Designing a minibinder against interleukin-4

This site on interleukin-4 from Cercocebus atys poses two chemical problems side by side. One part is crowded with lysine and arginine, whose flexible, positively charged side chains are costly to take out of water. The other offers alanines, aromatic rings and a stretch of loop backbone. A helical binder of 92 residues has to accommodate both kinds of surface.

Target sequence: HNCHIALREIIETLNSLTEQKTLCTKLTITDILAASKNTTEKETFCRAATVLRQFYSHHEKDTRCLGASAQQFHRHKQLIRFLKRLDRNLWGLAGLNSCPVKEASQSTLEDFLERLKTIMREKYSKCSS

Starting binder: GFEQQLRQIRQLQQLYQQLYQQNQQRGDQDLQQQIRDALQYLRELQQELRRRQQRAQQGQRDEDDDDEDQDFRDAIIFLRRLYRRLAAALAA

Predicted structure:
Amino acid sequence: HNCHIALREIIETLNSLTEQKTLCTKLTITDILAASKNTTEKETFCRAATVLRQFYSHHEKDTRCLGASAQQFHRHKQLIRFLKRLDRNLWGLAGLNSCPVKEASQSTLEDFLERLKTIMREKYSKCSS
Amino acid sequence: GFEQQLRQIRQLQQLYQQLYQQNQQRGDQDLQQQIRDALQYLRELQQELRRRQQRAQQGQRDEDDDDEDQDFRDAIIFLRRLYRRLAAALAA
């Protein structure tokens, strides 16, 4: 598959994710991507997917995130949907059956998504420029 | 199926549109905005459901389809509960 097509889809999803601010993008996550320095490209994809999966598995139905207003409820459902799409896309690119984890740090989801967007933009530029 | 889901959206659209008109006479700006947000959410659900229906007619299935089914059920439950809450607030 063309790396431009796959990375563009991931970057577009990340743009959508970072445009909206919800209360729960400030929640702390276990960041297994930031702790790793000697990662292959496939390990980067699978570790990123793992971080996203951990978040939406724990917070999809979190009433603190869903809120009481239609706007807040809608924004959180969109957040979860886009995180799931991103997880599937990244996992597909990794092509691995498992993702071994050695080290972890702490980040907010918001900071993690911005860092992931930067990483994916760099990979896109090296793919096509 | 999709026809039942579209009927649920249209029923809620009618309820929220009636609530919008009733609140217009009272001038409650916060309540009006909450109703507008709910109507916008319903419109987006409708658009997404029609897109899914179109893909199904073409024999295509998206990995997102199961997630969209769950999101639809959750949204309908939430929007019905929200309607009852807003209607009670207007009646007070």
């Amino acid at each position: 598959h063309n790396c431009h097509i796959a990375l563009r889809e991931i970057i577009e999803t990340l743009n959508s994710l970072t445009e909206q601010k919800t209360l729960c993008t400030k929640l702390t996550i276990t960041d297994i991507l930031a702790a790793s320095k000697n990662t292959t490209e496939k390990e980067t994809f699978c570790r990123a997917a793992t971080v996203l999966r951990q978040f939406y598995s724990h917070h999809e139905k979190d009433t603190r995130c869903l809120g009481a207003s239609a706007q807040q409820f809608h924004r959180h459902k969109q957040l979860i949907r886009f995180l799931k799409r991103l997880d599937r896309n990244l996992w597909g690119l990794a092509g691995l059956n498992s993702c071994p984890v050695k080290e972890a740090s702490q980040s907010t989801l918001e900071d993690f998504l911005e860092r992931l967007k930067t990483i994916m933009r760099e990979k896109y530029s090296k793919c096509s420029s | 199926g999709f026809e039942q889901q579209l009927r649920q959206i249209r029923q809620l659209q009618q309820l929220y549109q009636q609530l919008y008109q009733q609140n217009q006479q009272r001038g409650d700006q916060d309540l009006q905005q909450q109703i507008r947000d709910a109507l916008q959410y319903l419109r987006e659900l409708q658009q997404e459901l029609r897109r899914r229906q179109q893909r199904a007619q073409q024999g295509q299935r998206d990995e997102d389809d199961d997630d969209e089914d769950q999101d639809f059920r959750d949204a309908i439950i939430f929007l019905r509960r929200l309607y009852r809450r807003l209607a009670a607030a207007l009646a007070a």

At the start, acidic residues on the binder's third helix face target K77, R81, K84, R85 and R88. Further along that helix, binder F78 lies against target A68, S69, A70 and F73, while the second helix contributes Y41, E44 and E48. All structures and binding outcomes here are computed, and none is measured. Mutations always refer to the binder, and each round begins from the running best.

Round 1. With D64E/D71W, the modelled interface deteriorates. Both positions are on the third helix, and E64 keeps the salt bridges to target R85 and R88. W71 rests against target K77 and R81 and hydrogen-bonds to the backbone of the lysine, but it cannot pair with their charges as aspartate does. That loss is a plausible cause, though this round alone cannot separate the mutations.

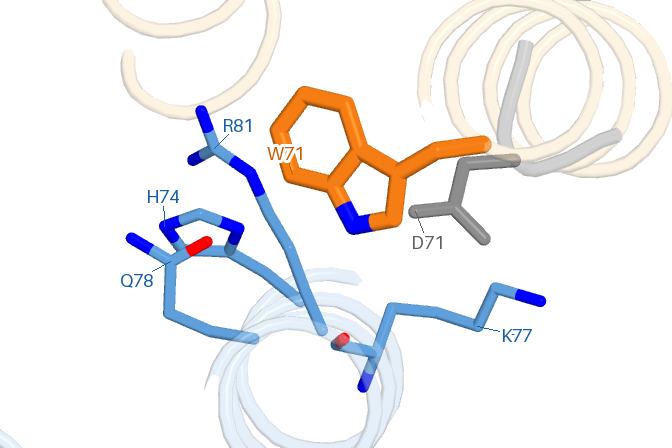
D71W beside target H74, K77, Q78 and R81, with the old side chain in gray, the new one in orange and target residues in blue. Only one of the repeated predictions is pictured each time, with dashes for its possible hydrogen bonds; a bond that most other predictions lack is treated as absent in the text.

Round 2. D67E/A75W also makes the modelled interface deteriorate. E67 preserves the salt bridges to target K84 and R88. Midway along the third helix, A75 only grazes target F73, whereas tryptophan presses on target F73 and H74. Binder Y41 loses its contact with F73 and binder E44 its hydrogen bond to H74, suggesting that the large ring crowds its neighbours.

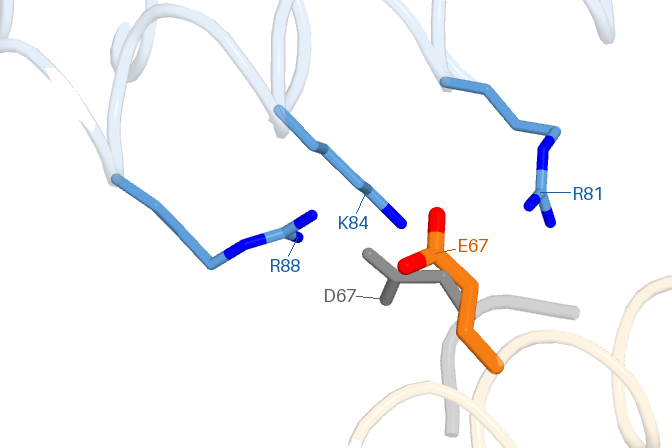
D67E with target R81, K84 and R88.

Round 3. Y41L/A75G leaves the modelled interface about the same. Leucine keeps the tyrosine's contact with target H74 and trades target F73 for A70, while glycine, like alanine, hardly reaches F73. The pair is tolerated, although opposing effects could be cancelling, and it is not carried forward.

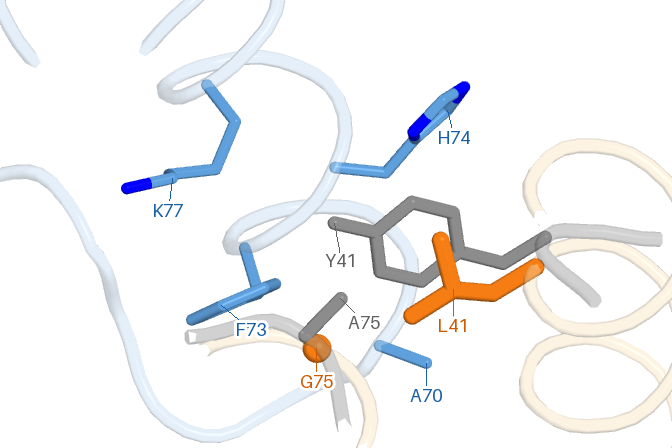
Y41L/A75G with target A70, F73, H74 and K77.

Round 4. After L82W, the modelled interface is essentially unchanged. Late in the third helix, leucine touches target A70, and tryptophan extends over target A68 and S69 as well. Elsewhere, binder E63 lets go of target R88, which may offset the broader coverage of the loop.

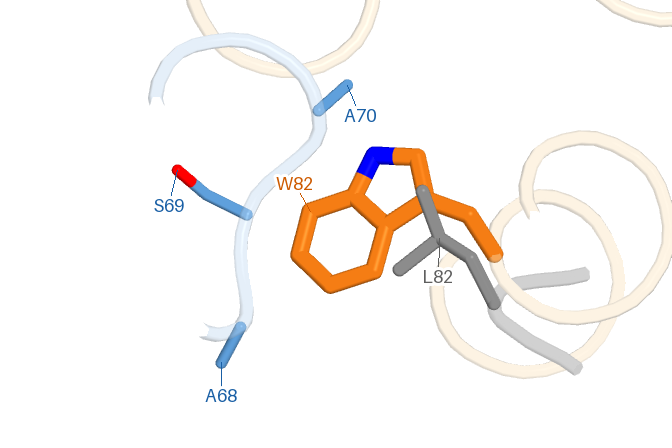
L82W with target A68, S69 and A70.

Round 5. The modelled interface deteriorates under D67L/A75V. Leucine gives up the salt bridges to target K84 and R88 and finds no lasting partner. Valine reaches target F73 and K77, but binder D71 loses its bridge to target R81. Lost charge pairing, added bulk at position 75, or both could be responsible.

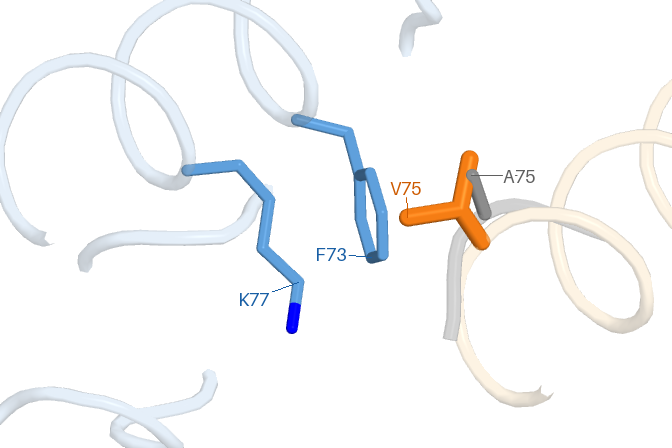
A75V with target F73 and K77.

Round 6. D71Y/A75F causes the modelled interface to deteriorate. Tyrosine lies along target K77 and R81 and hydrogen-bonds to target H74, at the price of the aspartate's salt bridges. F75 settles on target F73 and H74, and binder Y41 and E44 lose the same contacts as in round 2. The result fits both earlier suspicions, that position 71 prefers an acid and that position 75 has little room.

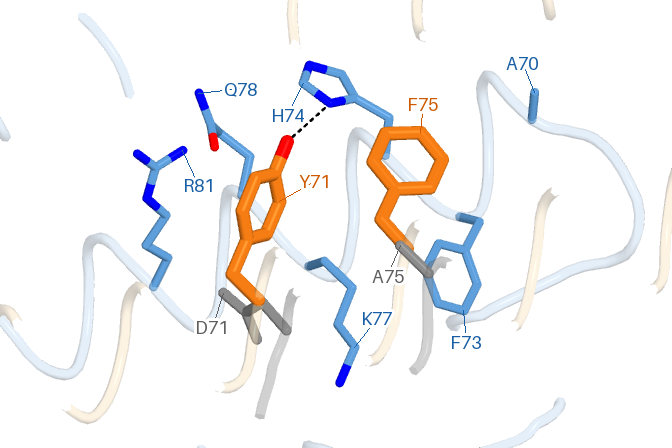
D71Y/A75F with target A70, F73, H74, K77, Q78 and R81.

Round 7. With R85V, the modelled interface holds steady. Near the end of the third helix, the binder's arginine donates a hydrogen bond to the backbone of target A68, whereas valine makes no persistent contact. That bond seems to be worth little, perhaps because water readily replaces it at the edge of the site.

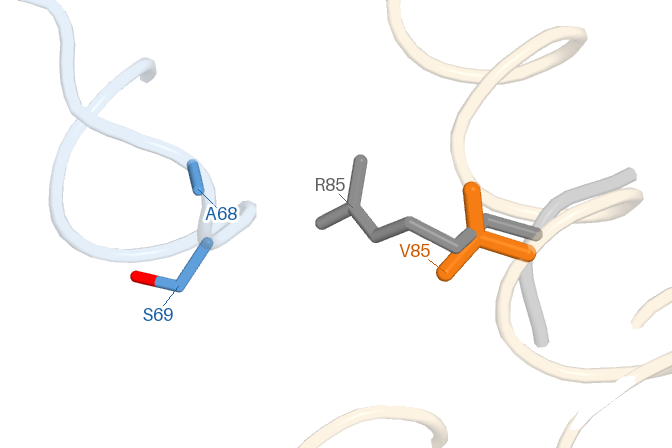
Binder mutation R85V with target A68 and S69.

Round 8. D67W/F78Y makes no appreciable difference to the modelled interface. W67 exchanges the salt bridges to target K84 and R88 for contact with target R81. Y78 stays on target S69 and F73, loses A68 and A70, and adds a hydrogen bond to the S69 backbone. An acid at position 67 is therefore dispensable in this combination, and position 78 accepts another aromatic ring.

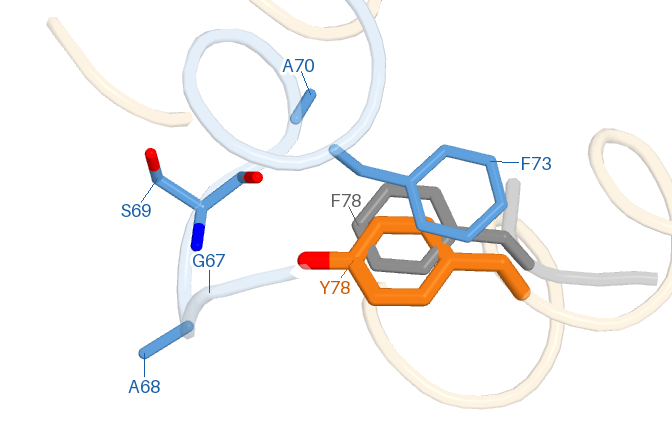
F78Y with target G67, A68, S69, A70 and F73.

Round 9. Y41F alone is enough to make the modelled interface deteriorate. Without its hydroxyl, the ring still meets target F73 and H74 and even adds A70. Binder D74 loses its close packing against target K77, but that also happens in rounds with no penalty. The contacts do not explain this result.

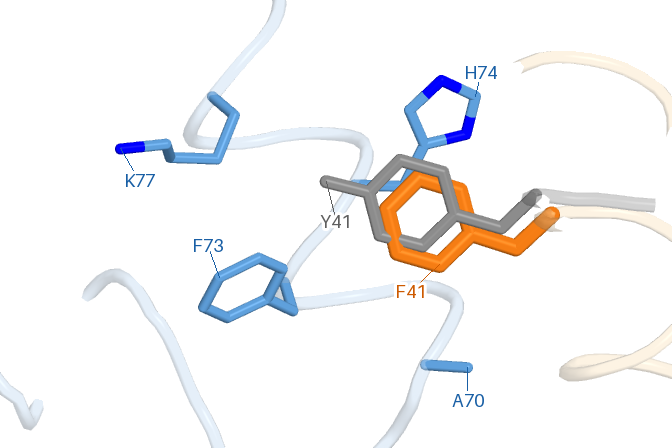
Y41F with target A70, F73, H74 and K77.

Round 10. The modelled interface stays level with Q70D. Neither glutamine nor aspartate at this third-helix position holds a target contact, and the salt bridges from binder E63 to target R88 and from binder D71 to target R81 drop out. Extra negative charge without a partner appears to offer nothing, even near a basic surface.

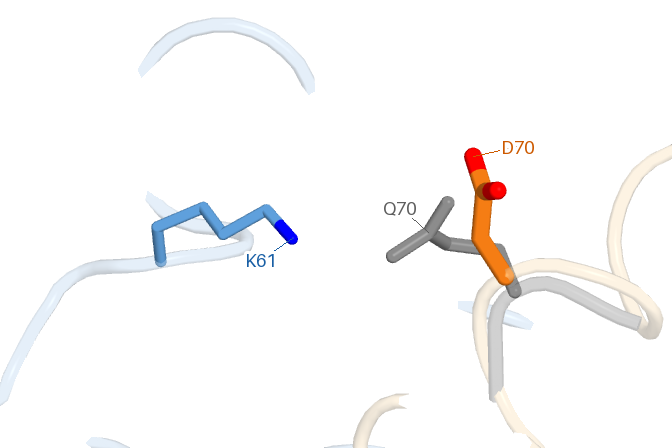
Q70D with target K61.

Round 11. With E63M/F78E, the modelled interface deteriorates sharply. Beforehand, E63 pairs with target R88 and F78 covers the patch around target A70 and F73. The mutant cannot be placed reliably on the target, so its contacts are unknown. Putting a carboxylate on a largely nonpolar patch is the likelier cause, since the E63 bridge disappears harmlessly in other rounds, but neither mutation is tested alone.

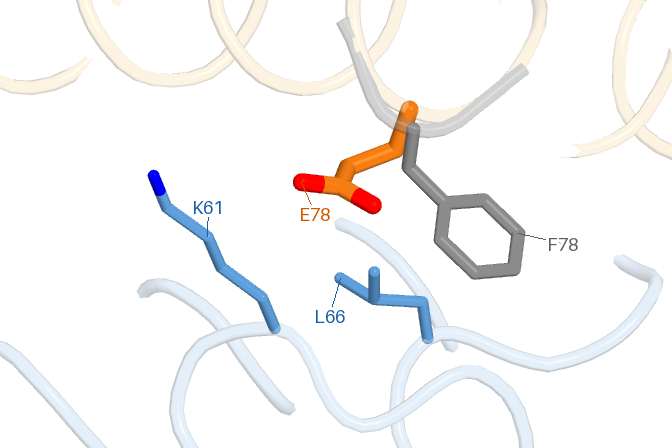
F78E with target K61 and L66, the old binder laid onto the new pose.

Round 12. D64E by itself improves the modelled interface slightly and becomes the running best. Glutamate bridges target R85 and R88 just as aspartate does, and its extra methylene may let it reach them more comfortably. This also points to D71W as the damaging mutation in round 1.

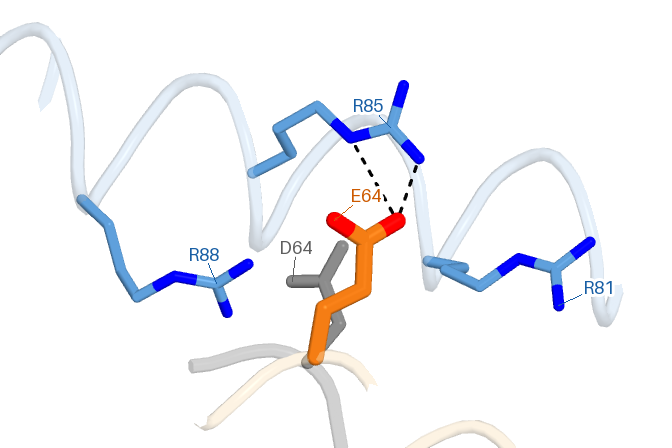
D64E with target R81, R85 and R88.

Round 13. Adding E48K/D74E leaves the modelled interface much as it is. On the second helix, K48 replaces a salt bridge to target R81 with a nearby like charge, while E74 on the third keeps the bridge to target K77. Binder E64 now pairs with target R81 too, which may cushion the charge reversal. Neither mutation is kept.

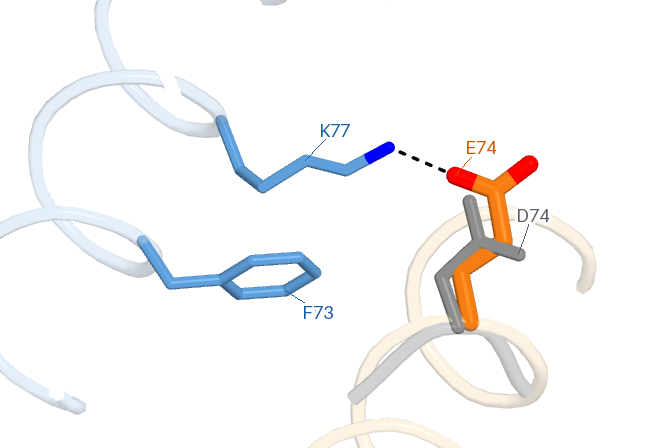
D74E with target F73 and K77.

Round 14. The modelled interface improves with A75G/Y83N, and both mutations join D64E in the running best. Position 75 still only brushes target F73, and position 83, later in the same helix, has no stable target contact as tyrosine or asparagine. The contacts leave the gain unexplained, and neither mutation can take sole credit.

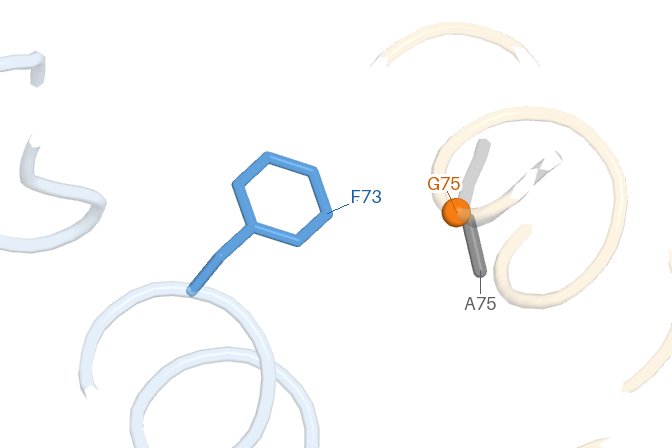
A75G with target F73.

Round 15. E68M has no clear effect on the modelled interface and is set aside. The third-helix glutamate scarcely meets target R81, whereas methionine lies against it, as a flexible nonpolar chain can along an arginine. Binder D71 loses its salt bridge to that same arginine, so one interaction may simply replace another.

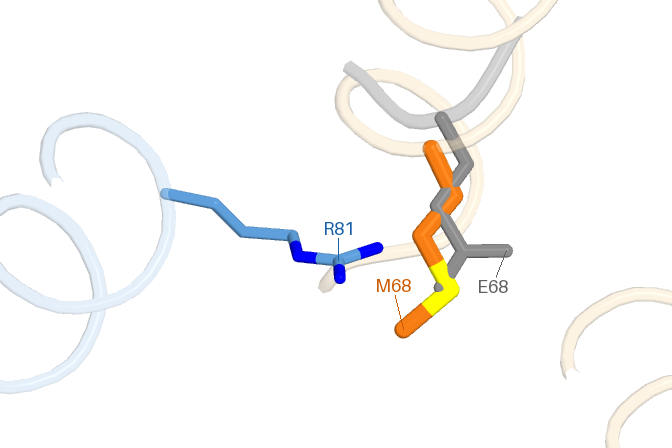
E68M with target R81.

Round 16. E44I/E68M improves the modelled interface slightly, and both mutations enter the running best. On the second helix, isoleucine takes over the glutamate's contact with target H74. M68 again lies on target R81, now joined by binder E64, and D71 keeps its bridge. Comparison with round 15 credits E44I, at least alongside M68, perhaps because a nonpolar side chain suits the face of the histidine ring.

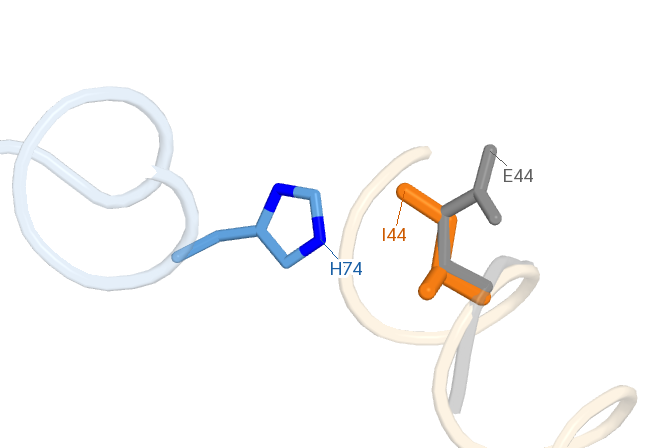
E44I with target H74.

Round 17. Under D74W/R85L, the modelled interface deteriorates. Tryptophan gives up the salt bridge to target K77 and only skims target K61, F73 and K77, and binder D71 also loses hold of K77. L85 drops the hydrogen bond to target A68. Because valine loses that bond without penalty in round 7, leaving the lysine without its acids is the more probable cause.

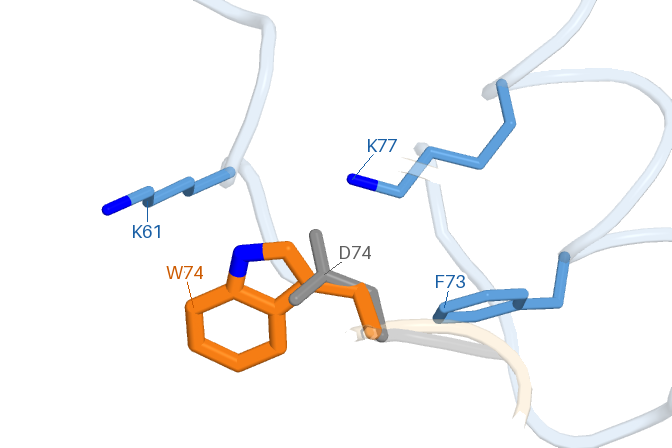
D74W with target K61, F73 and K77.

Round 18. D67K/F78V makes the modelled interface deteriorate severely. No trustworthy binding arrangement emerges, so only the old contacts offer clues. Lysine brings positive charge to a position that faces target K84 and R88, and valine is probably too short to span the patch that F78 covers. Either or both could account for the collapse.

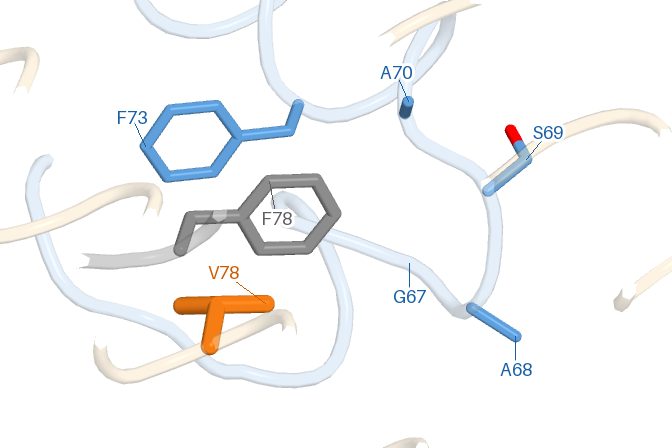
F78V with target G67, A68, S69, A70 and F73.

The best design overall comes from round 16 and carries E44I/D64E/E68M/A75G/Y83N. It is predicted to be far better than the start, and its interface is modelled with confidence.

Final binder: GFEQQLRQIRQLQQLYQQLYQQNQQRGDQDLQQQIRDALQYLRILQQELRRRQQRAQQGQRDEEDDDMDQDFRDGIIFLRRLNRRLAAALAA

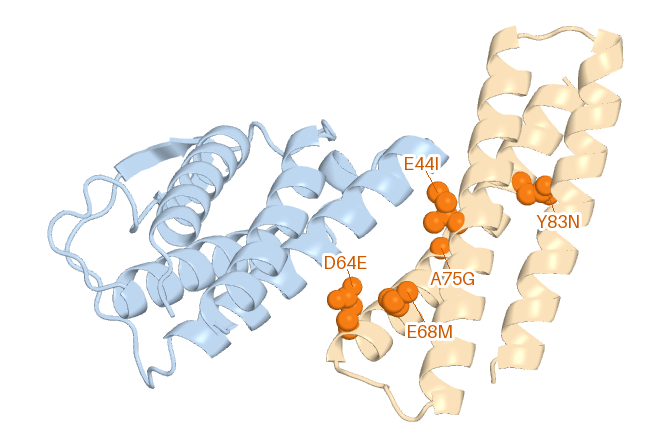
The whole final complex, with the target in pale blue, the binder in pale orange and the side chains that differ from the start as orange spheres.

Against the basic part of this target, the predictions favor acids placed within reach of specific partners. Binder D71 pairs with target K77 and R81, binder D74 with target K77, and binder E64, slightly preferred over aspartate, with target R85 and R88. Binder D67 and E48 add salt bridges that can be spared in some combinations, and M68 supplies nonpolar contact with target R81.

Against the less polar part, they favor an aromatic ring at binder position 78, over target S69 and F73. Both of the largest setbacks remove that ring, although each includes a second mutation. Near target H74, they prefer tyrosine to phenylalanine at binder position 41, isoleucine at 44 alongside M68, and a very small residue at 75, where glycine helps in combination with N83.

The changes to avoid are bulky aromatics in place of the acids at binder positions 71 and 74 and, on the evidence of paired mutations, a charged or short side chain at 78, lysine at 67, and larger residues at 75. A bigger side chain at 82 or an unpartnered acid at 70 brings no predicted gain in binding.